# Tuning a minibinder against L-2-amino-thiazoline-4-carboxylic acid hydrolase

The target is L-2-amino-thiazoline-4-carboxylic acid hydrolase from Clostridiaceae, and the sequence used here may be one domain of it.

Target sequence: MITNIPTKKFSDPKVQILRRGAEYRALFLYHILKALKDHGYEFEMIGREGIFALGRSNRAGFPDTDIPEVFTDTLLEPPGASSMQIERTVLSEKEAKLEFGYCPMCELWQKVTDDQDMIALLCDIAMEVDRGLVDTYPEFTLRLGKRISAGEAVCDFWIRKK

The site is a mostly helical surface where nonpolar and aromatic side chains lie among charged ones. A 91-residue minibinder meets it with three helices and several loop residues.

Starting binder sequence: MVLNFSKWTDKDIAKFFKALDRLDVLADEFIDKRRNDEEADDGVELAKFLDKMMDVIDDVFADVDEDDVDENGFSLKEQFMILVFKPRKVK

This is the structural model for those sequences.
């Protein structure tokens, strides 16, 4: 059972603008992948390759660093962090953990399909953007653990030094 | 950042909401059709939806000066399109 309820109120209207933009991107991802699937393409592999490459290109917006705090500070910038209710819950010299309390993409996917396995798959495919980004950092490993799309209360995101 | 959120005025924000509200009407119709009409090709219907979205965006942003750009060289219309289609960050 997916429970994706925002628990914080933000007066900044940009938060809602960002959430709605993410919902449109989620809508496009769903229908592009569904069209690929319906035409018999290897939709999962194709989607993962494209989104991984997008993730690598996002490196340009992130600092040159091997420090988990510096890296995750970029993800914590409002209003982007507010749009997904991102909080850093673990921090040391060797690791950082972020928790995402709300996922606009998952909210959209629940409107377009009842197929819970597809929603979980779409989320994992979308997370290729994170895998691609962190792949550009030789000093980091990434672990994507809990998922709202799998019925957990939060998504969690771990950056650790090798 | 590709999008410079600190520069958006109240008028810009209102225009973004106007566009999103009109796009939501199209999106709701598209979603409803896709759930209830399996005869049409998903790719074809997505392309039609994207064309209608561009018509709405062109209409809502018709009065925006395309030469009035932010520090990254993007007009307000282009910033909206980045929001909806491509969330890439730029140094």

The center of the site runs through target I17, R20, Y24, L27, F28 and H31. Binder helix 1 follows this stretch, while helices 2 and 3 add contacts around target Y24 and F28. Every structure and binding outcome below comes from computation, and none is measured. Each candidate adds one or two mutations to the best design so far and is compared with it. Mutations always refer to the binder.

## 1. L20→R/V84→I

L20→R/V84→I is predicted to diminish binding sharply, so the starting design stays. Binder L20 in helix 1 lies against target I17, R20 and Y24, and binder V84 in helix 3 touches target Y24 and F28. The mutant cannot be placed reliably on the target. An arginine beside target R20 could cause charge repulsion, though the bulkier isoleucine may also contribute.

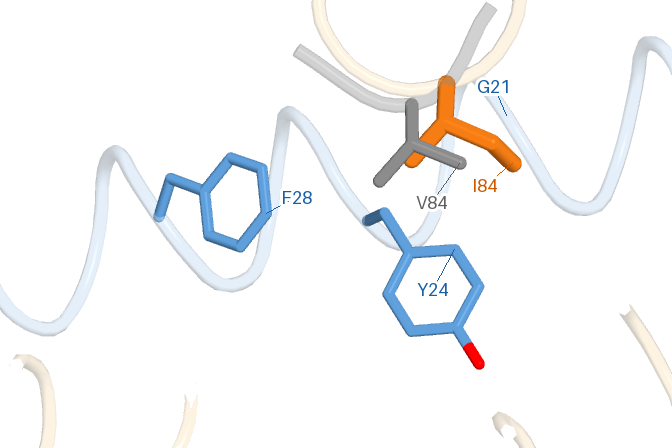
V84→I is shown near target G21, Y24 and F28, with the old side chain gray, the new one orange and target residues blue. In every panel, a dashed line is a polar contact in that particular model; the discussion ignores those that don't recur across predictions.

## 2. F30→P/L46→G

F30→P/L46→G is predicted to be severely damaging and is dropped. Binder F30 in helix 1 covers target L27 and H31, and binder L46 in helix 2 meets the same histidine. No trustworthy complex emerges for the mutant. Proline and glycine both tend to destabilize helices, and both remove nonpolar surface here, so either could be responsible.

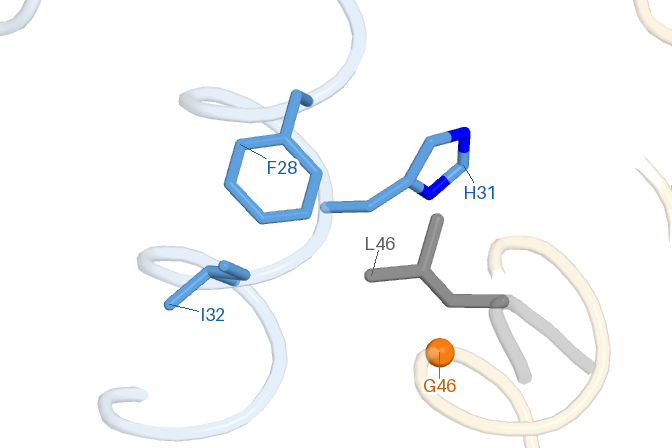
L46→G is shown with target F28, H31 and I32.

## 3. R34→M

R34→M is predicted to boost binding, and this candidate becomes the best design so far. Both side chains reach from helix 1 to target H31. Methionine is long and flexible like arginine but uncharged, which may suit the histidine ring better. Nearby, binder D42 gains a hydrogen bond to target H31 and packing against target K34, so some of the benefit may be indirect.

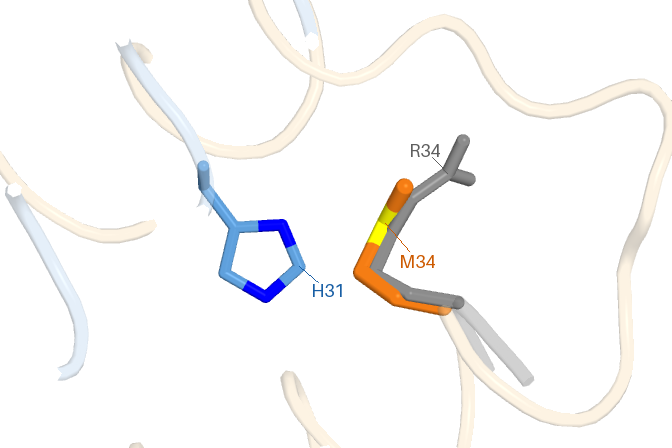
R34→M is shown beside target H31.

## 4. L20→P

L20→P is predicted to be strongly deleterious, and leucine stays. Besides touching target I17 and Y24, binder L20 contacts target R20 through packing and a backbone hydrogen bond. The proline variant has no dependable bound arrangement to inspect. Proline lacks the amide hydrogen that a helix needs, so it probably distorts helix 1 in the middle of the interface.

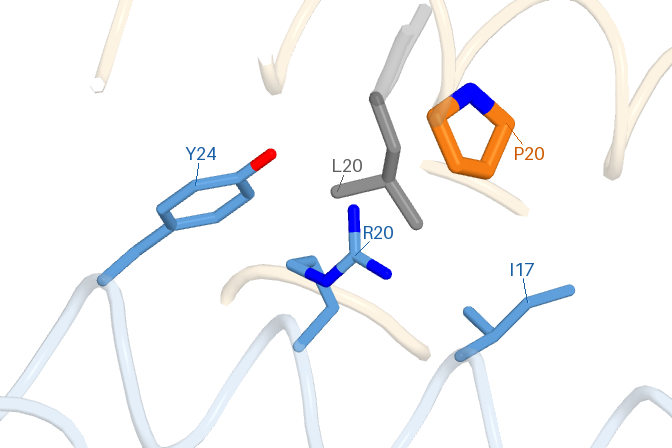
L20→P is shown among target I17, R20 and Y24.

## 5. D42→F

D42→F is predicted to diminish binding greatly and is set aside. Binder D42 in helix 2 forms a hydrogen bond with target H31 and a salt bridge with target K34, although it sits close to the like charge of target D38. Phenylalanine gives up these polar interactions and lies against target A35 and L36.

The whole binder shifts, and distant contacts change, including the loss of binder L20 against target I17. The large ring may simply not fit the original arrangement.

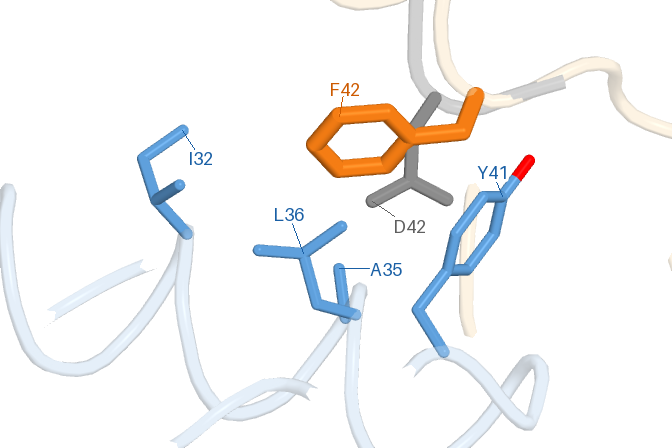
D42→F is shown with target I32, A35, L36 and Y41, with the old binder laid onto the new pose.

## 6. F17→Y

F17→Y is predicted to be neutral and is not kept. Tyrosine preserves the packing of this helix 1 position against target P13, Q16 and I17, and its hydroxyl adds a hydrogen bond to the backbone of target P13. That bond may only repay the cost of taking the polar groups away from water.

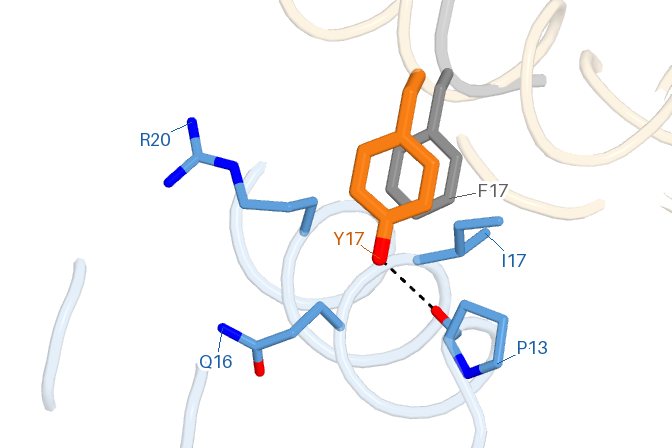
F17→Y is shown with target P13, Q16, I17 and R20.

## 7. D41→L

D41→L is predicted to be tolerated without gain, leaving the best design so far unchanged. Binder D41 sits in a loop and only grazes target H39, while leucine finds no lasting partner. There appears to be little to lose or gain at this edge of the interface.

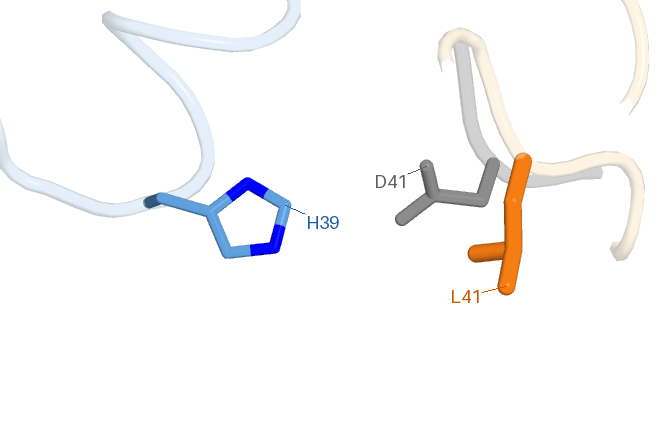
D41→L is shown near target H39.

## 8. F17→Q

F17→Q is predicted to be beneficial and is carried forward with R34→M. Phenylalanine touches target P13, Q16 and I17, whereas glutamine keeps only the last of these, so the contacts do not explain the gain. Glutamine favors helices and is comfortable in water, and it may suit this spot better than either aromatic ring.

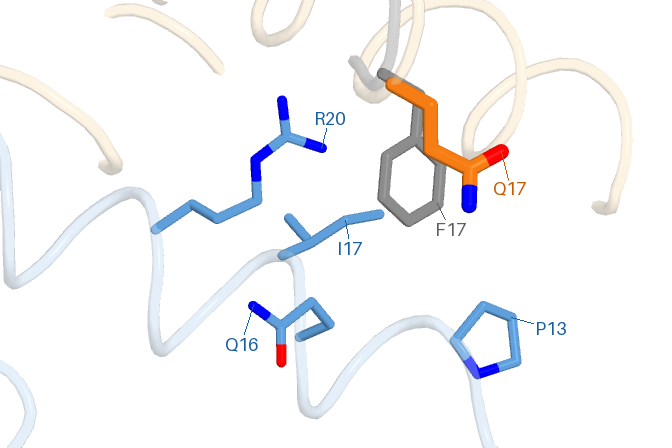
F17→Q is shown with target P13, Q16, I17 and R20.

## 9. D24→T/V90→D

Together, D24→T/V90→D are predicted to diminish binding, and neither is kept. Binder D24 in helix 1 makes a salt bridge with target R20 and both side-chain and backbone hydrogen bonds with target Y24. Threonine trades the salt bridge for a hydrogen bond and keeps only the backbone bond to the tyrosine.

Binder loop position 90 has no stable target contact before or after. The lost aspartate is therefore the likelier cause, though this pair does not isolate it.

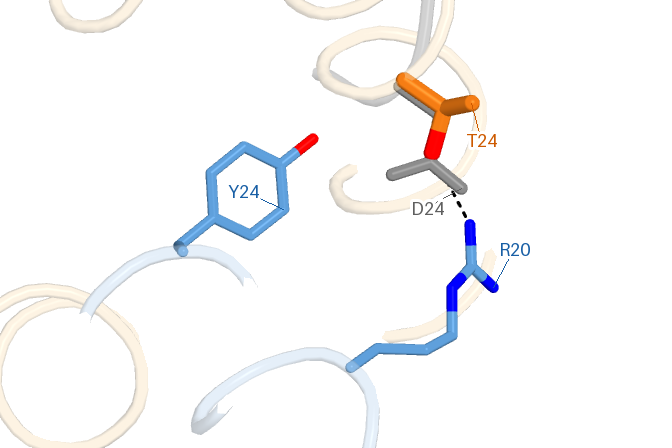
D24→T is shown with target R20 and Y24.

## 10. L46→V/K86→M

L46→V/K86→M is predicted to leave binding about the same and is not adopted. In the best design so far, binder L46 touches target F28 and I32, while the shorter valine meets target H31. Binder position 86 in helix 3 only brushes target R25 with either side chain. Elsewhere, binder D41 gains a hydrogen bond to target H39 and binder V84 loses target F28, changes that may offset each other.

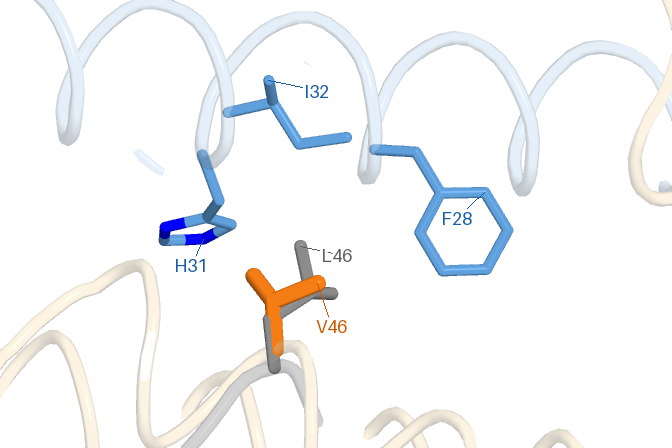
L46→V is shown with target F28, H31 and I32.

## 11. D24→S/D42→G

D24→S/D42→G is predicted to be deleterious, so both aspartates stay. Serine retains the backbone hydrogen bond to target Y24 but loses the side-chain bond and the salt bridge to target R20. Glycine gives up the contacts with target H31, K34 and A35 and may loosen helix 2. Either mutation could matter, although the result agrees with candidate 9 in suggesting a role for binder D24.

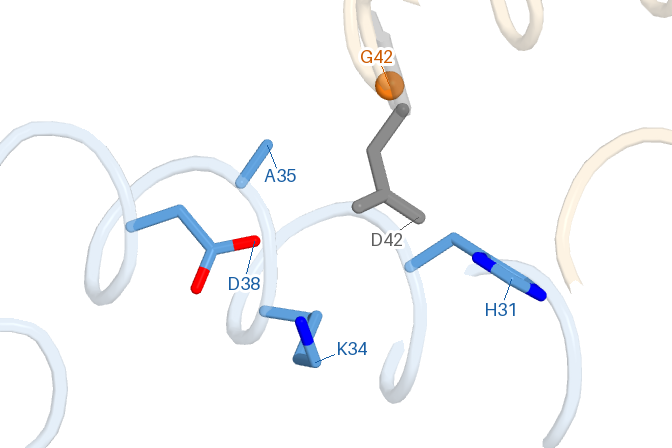
D42→G is shown with target H31, K34, A35 and D38.

## 12. M1→G/D42→S

The pair M1→G/D42→S is predicted to be neutral and is left behind. The binder's first residue makes no consistent target contact in either form. Serine at binder position 42 only skims target A35, losing the bonds to target H31 and K34. Those bonds thus seem dispensable, perhaps because removing the aspartate also relieves repulsion from target D38.

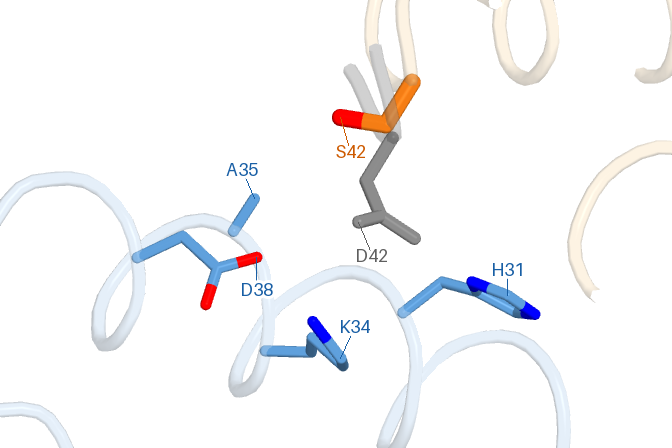
D42→S is shown with target H31, K34, A35 and D38.

## 13. P87→G

P87→G is predicted to be tolerated, with no advantage over the best design so far, which stands. Binder P87, in the loop after helix 3, has marginal contact with target R25 and L54. Glycine keeps only a light touch on the arginine. The proline ring seems to contribute little here.

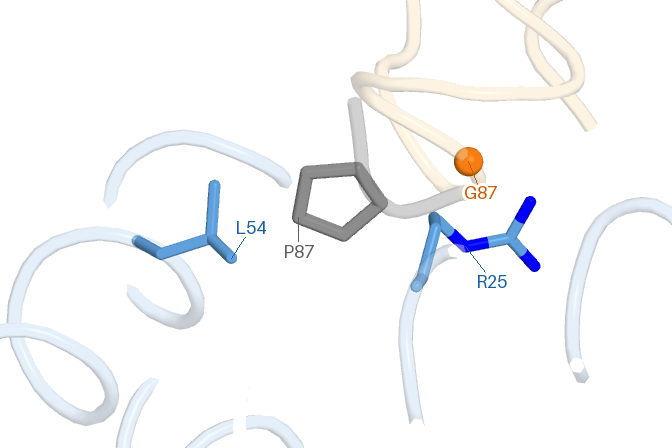
P87→G is shown near target R25 and L54.

## 14. I13→V/D42→L

I13→V/D42→L is predicted to be damaging and is discarded. In helix 1, valine touches target P13, K14 and I17 just as isoleucine does. Leucine at binder position 42 rests against target H31 but loses the aspartate's hydrogen bond and salt bridge, and binder V84 loses target F28. Since serine is tolerated at position 42 and phenylalanine is not, nonpolar bulk there is a plausible cause, although the valine cannot be excluded.

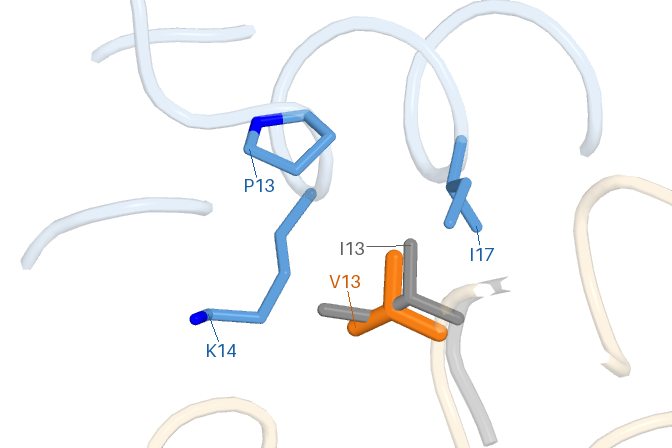
I13→V is shown with target P13, K14 and I17.

## 15. K91→Q

With K91→Q, predicted binding is essentially unchanged, and lysine stays. This last binder residue has no persistent target contact as lysine but reaches target L18 as glutamine. Binder K89 also gains a salt bridge to target D130 and binder V90 meets target L75, while binder L46 loses target F28. New contacts from a presumably mobile tail may be worth little.

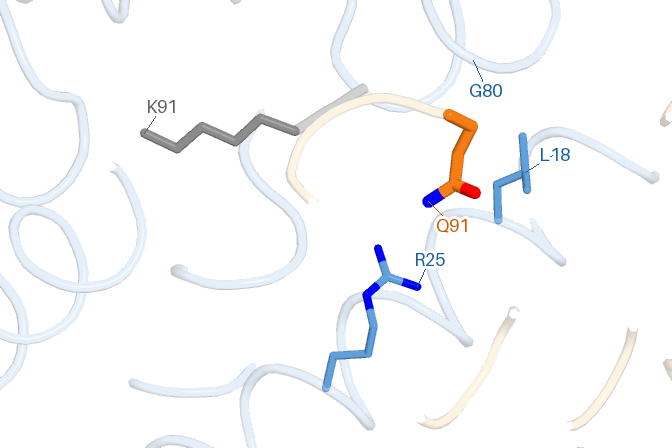
K91→Q is shown with target L18, R25 and G80, with the old binder laid onto the new pose.

## 16. L20→E

L20→E is predicted to be neutral and is not carried forward. Glutamate preserves the packing against target I17, R20 and Y24, adding a salt bridge to the arginine and a backbone hydrogen bond to the tyrosine. However, binder L23 and D24 lose their backbone bonds to target Y24, and binder A27 loses its contact there. These changes may cancel. Tolerance of a negative charge also fits the repulsion proposed for candidate 1.

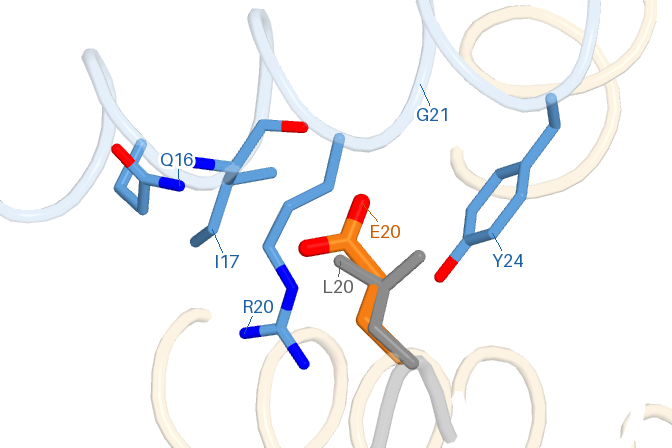
L20→E is shown with target Q16, I17, R20, G21 and Y24.

## 17. F5→M/P87→G

F5→M/P87→G is predicted to be advantageous, and both mutations are kept. In the binder's opening loop, methionine preserves phenylalanine's contacts with target L18 and P79 and adds packing and a backbone hydrogen bond with target K14. Binder G87 lightly touches target R25 and N58.

Elsewhere, binder R88 gains hydrogen bonds to target S57 and N58 and binder V2 meets target G61, while binder W8, I13 and L46 lose some packing. Because P87→G alone is neutral in candidate 13, the flexible methionine probably drives the gain, though the two may cooperate.

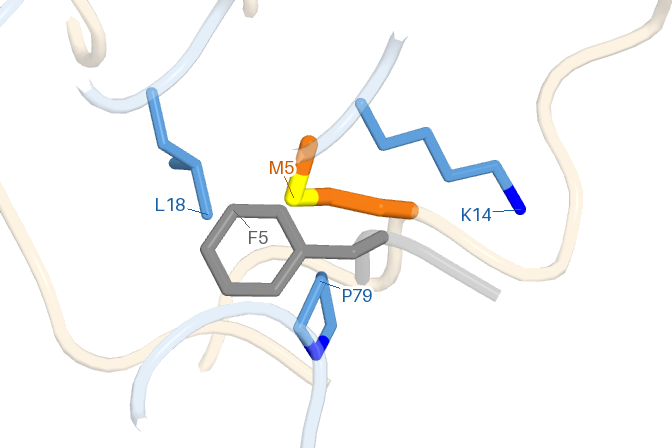
F5→M is shown with target K14, L18 and P79.

## The resulting design and what the target wants

Candidate 17 is the best overall. It carries F5→M/F17→Q/R34→M/P87→G and is predicted to bind far better than the starting design, with a confidently modeled interface.

Final binder sequence: MVLNMSKWTDKDIAKFQKALDRLDVLADEFIDKMRNDEEADDGVELAKFLDKMMDVIDDVFADVDEDDVDENGFSLKEQFMILVFKGRKVK

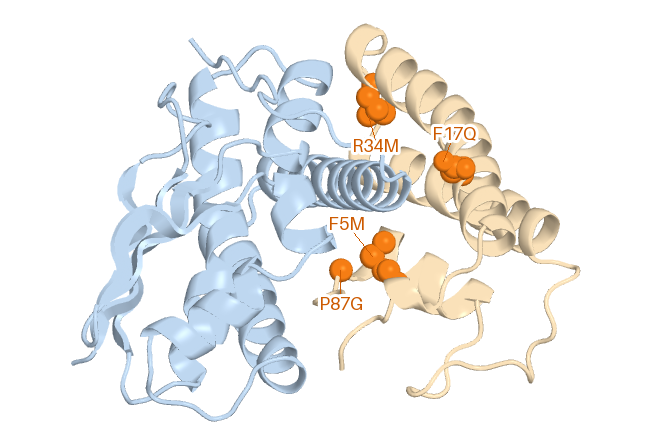
The whole final complex is shown with the target pale blue, the binder pale orange and the side chains that differ from the start as orange spheres.

The predictions favor a binder that covers target I17, Y24, L27, F28 and H31 with nonpolar side chains. Binder F16, L20, L23, F30 and I31 supply these from helix 1, joined by F49, L50 and M53 in helix 2 and L83, V84 and F85 in helix 3. Most are never varied, so their roles are inferred from contacts. Acidic binder residues D21 and D24 complement target R20, and both candidates that replace D24 fare worse, each alongside a second mutation.

Around this core, the predictions favor flexible, uncharged side chains: methionine at binder positions 5 and 34, and glutamine at 17. Binder position 20 accepts leucine or glutamate, and position 42 accepts aspartate or serine. They argue against proline within helix 1, bulky nonpolar residues at binder position 42 and, less certainly, a positive charge facing target R20.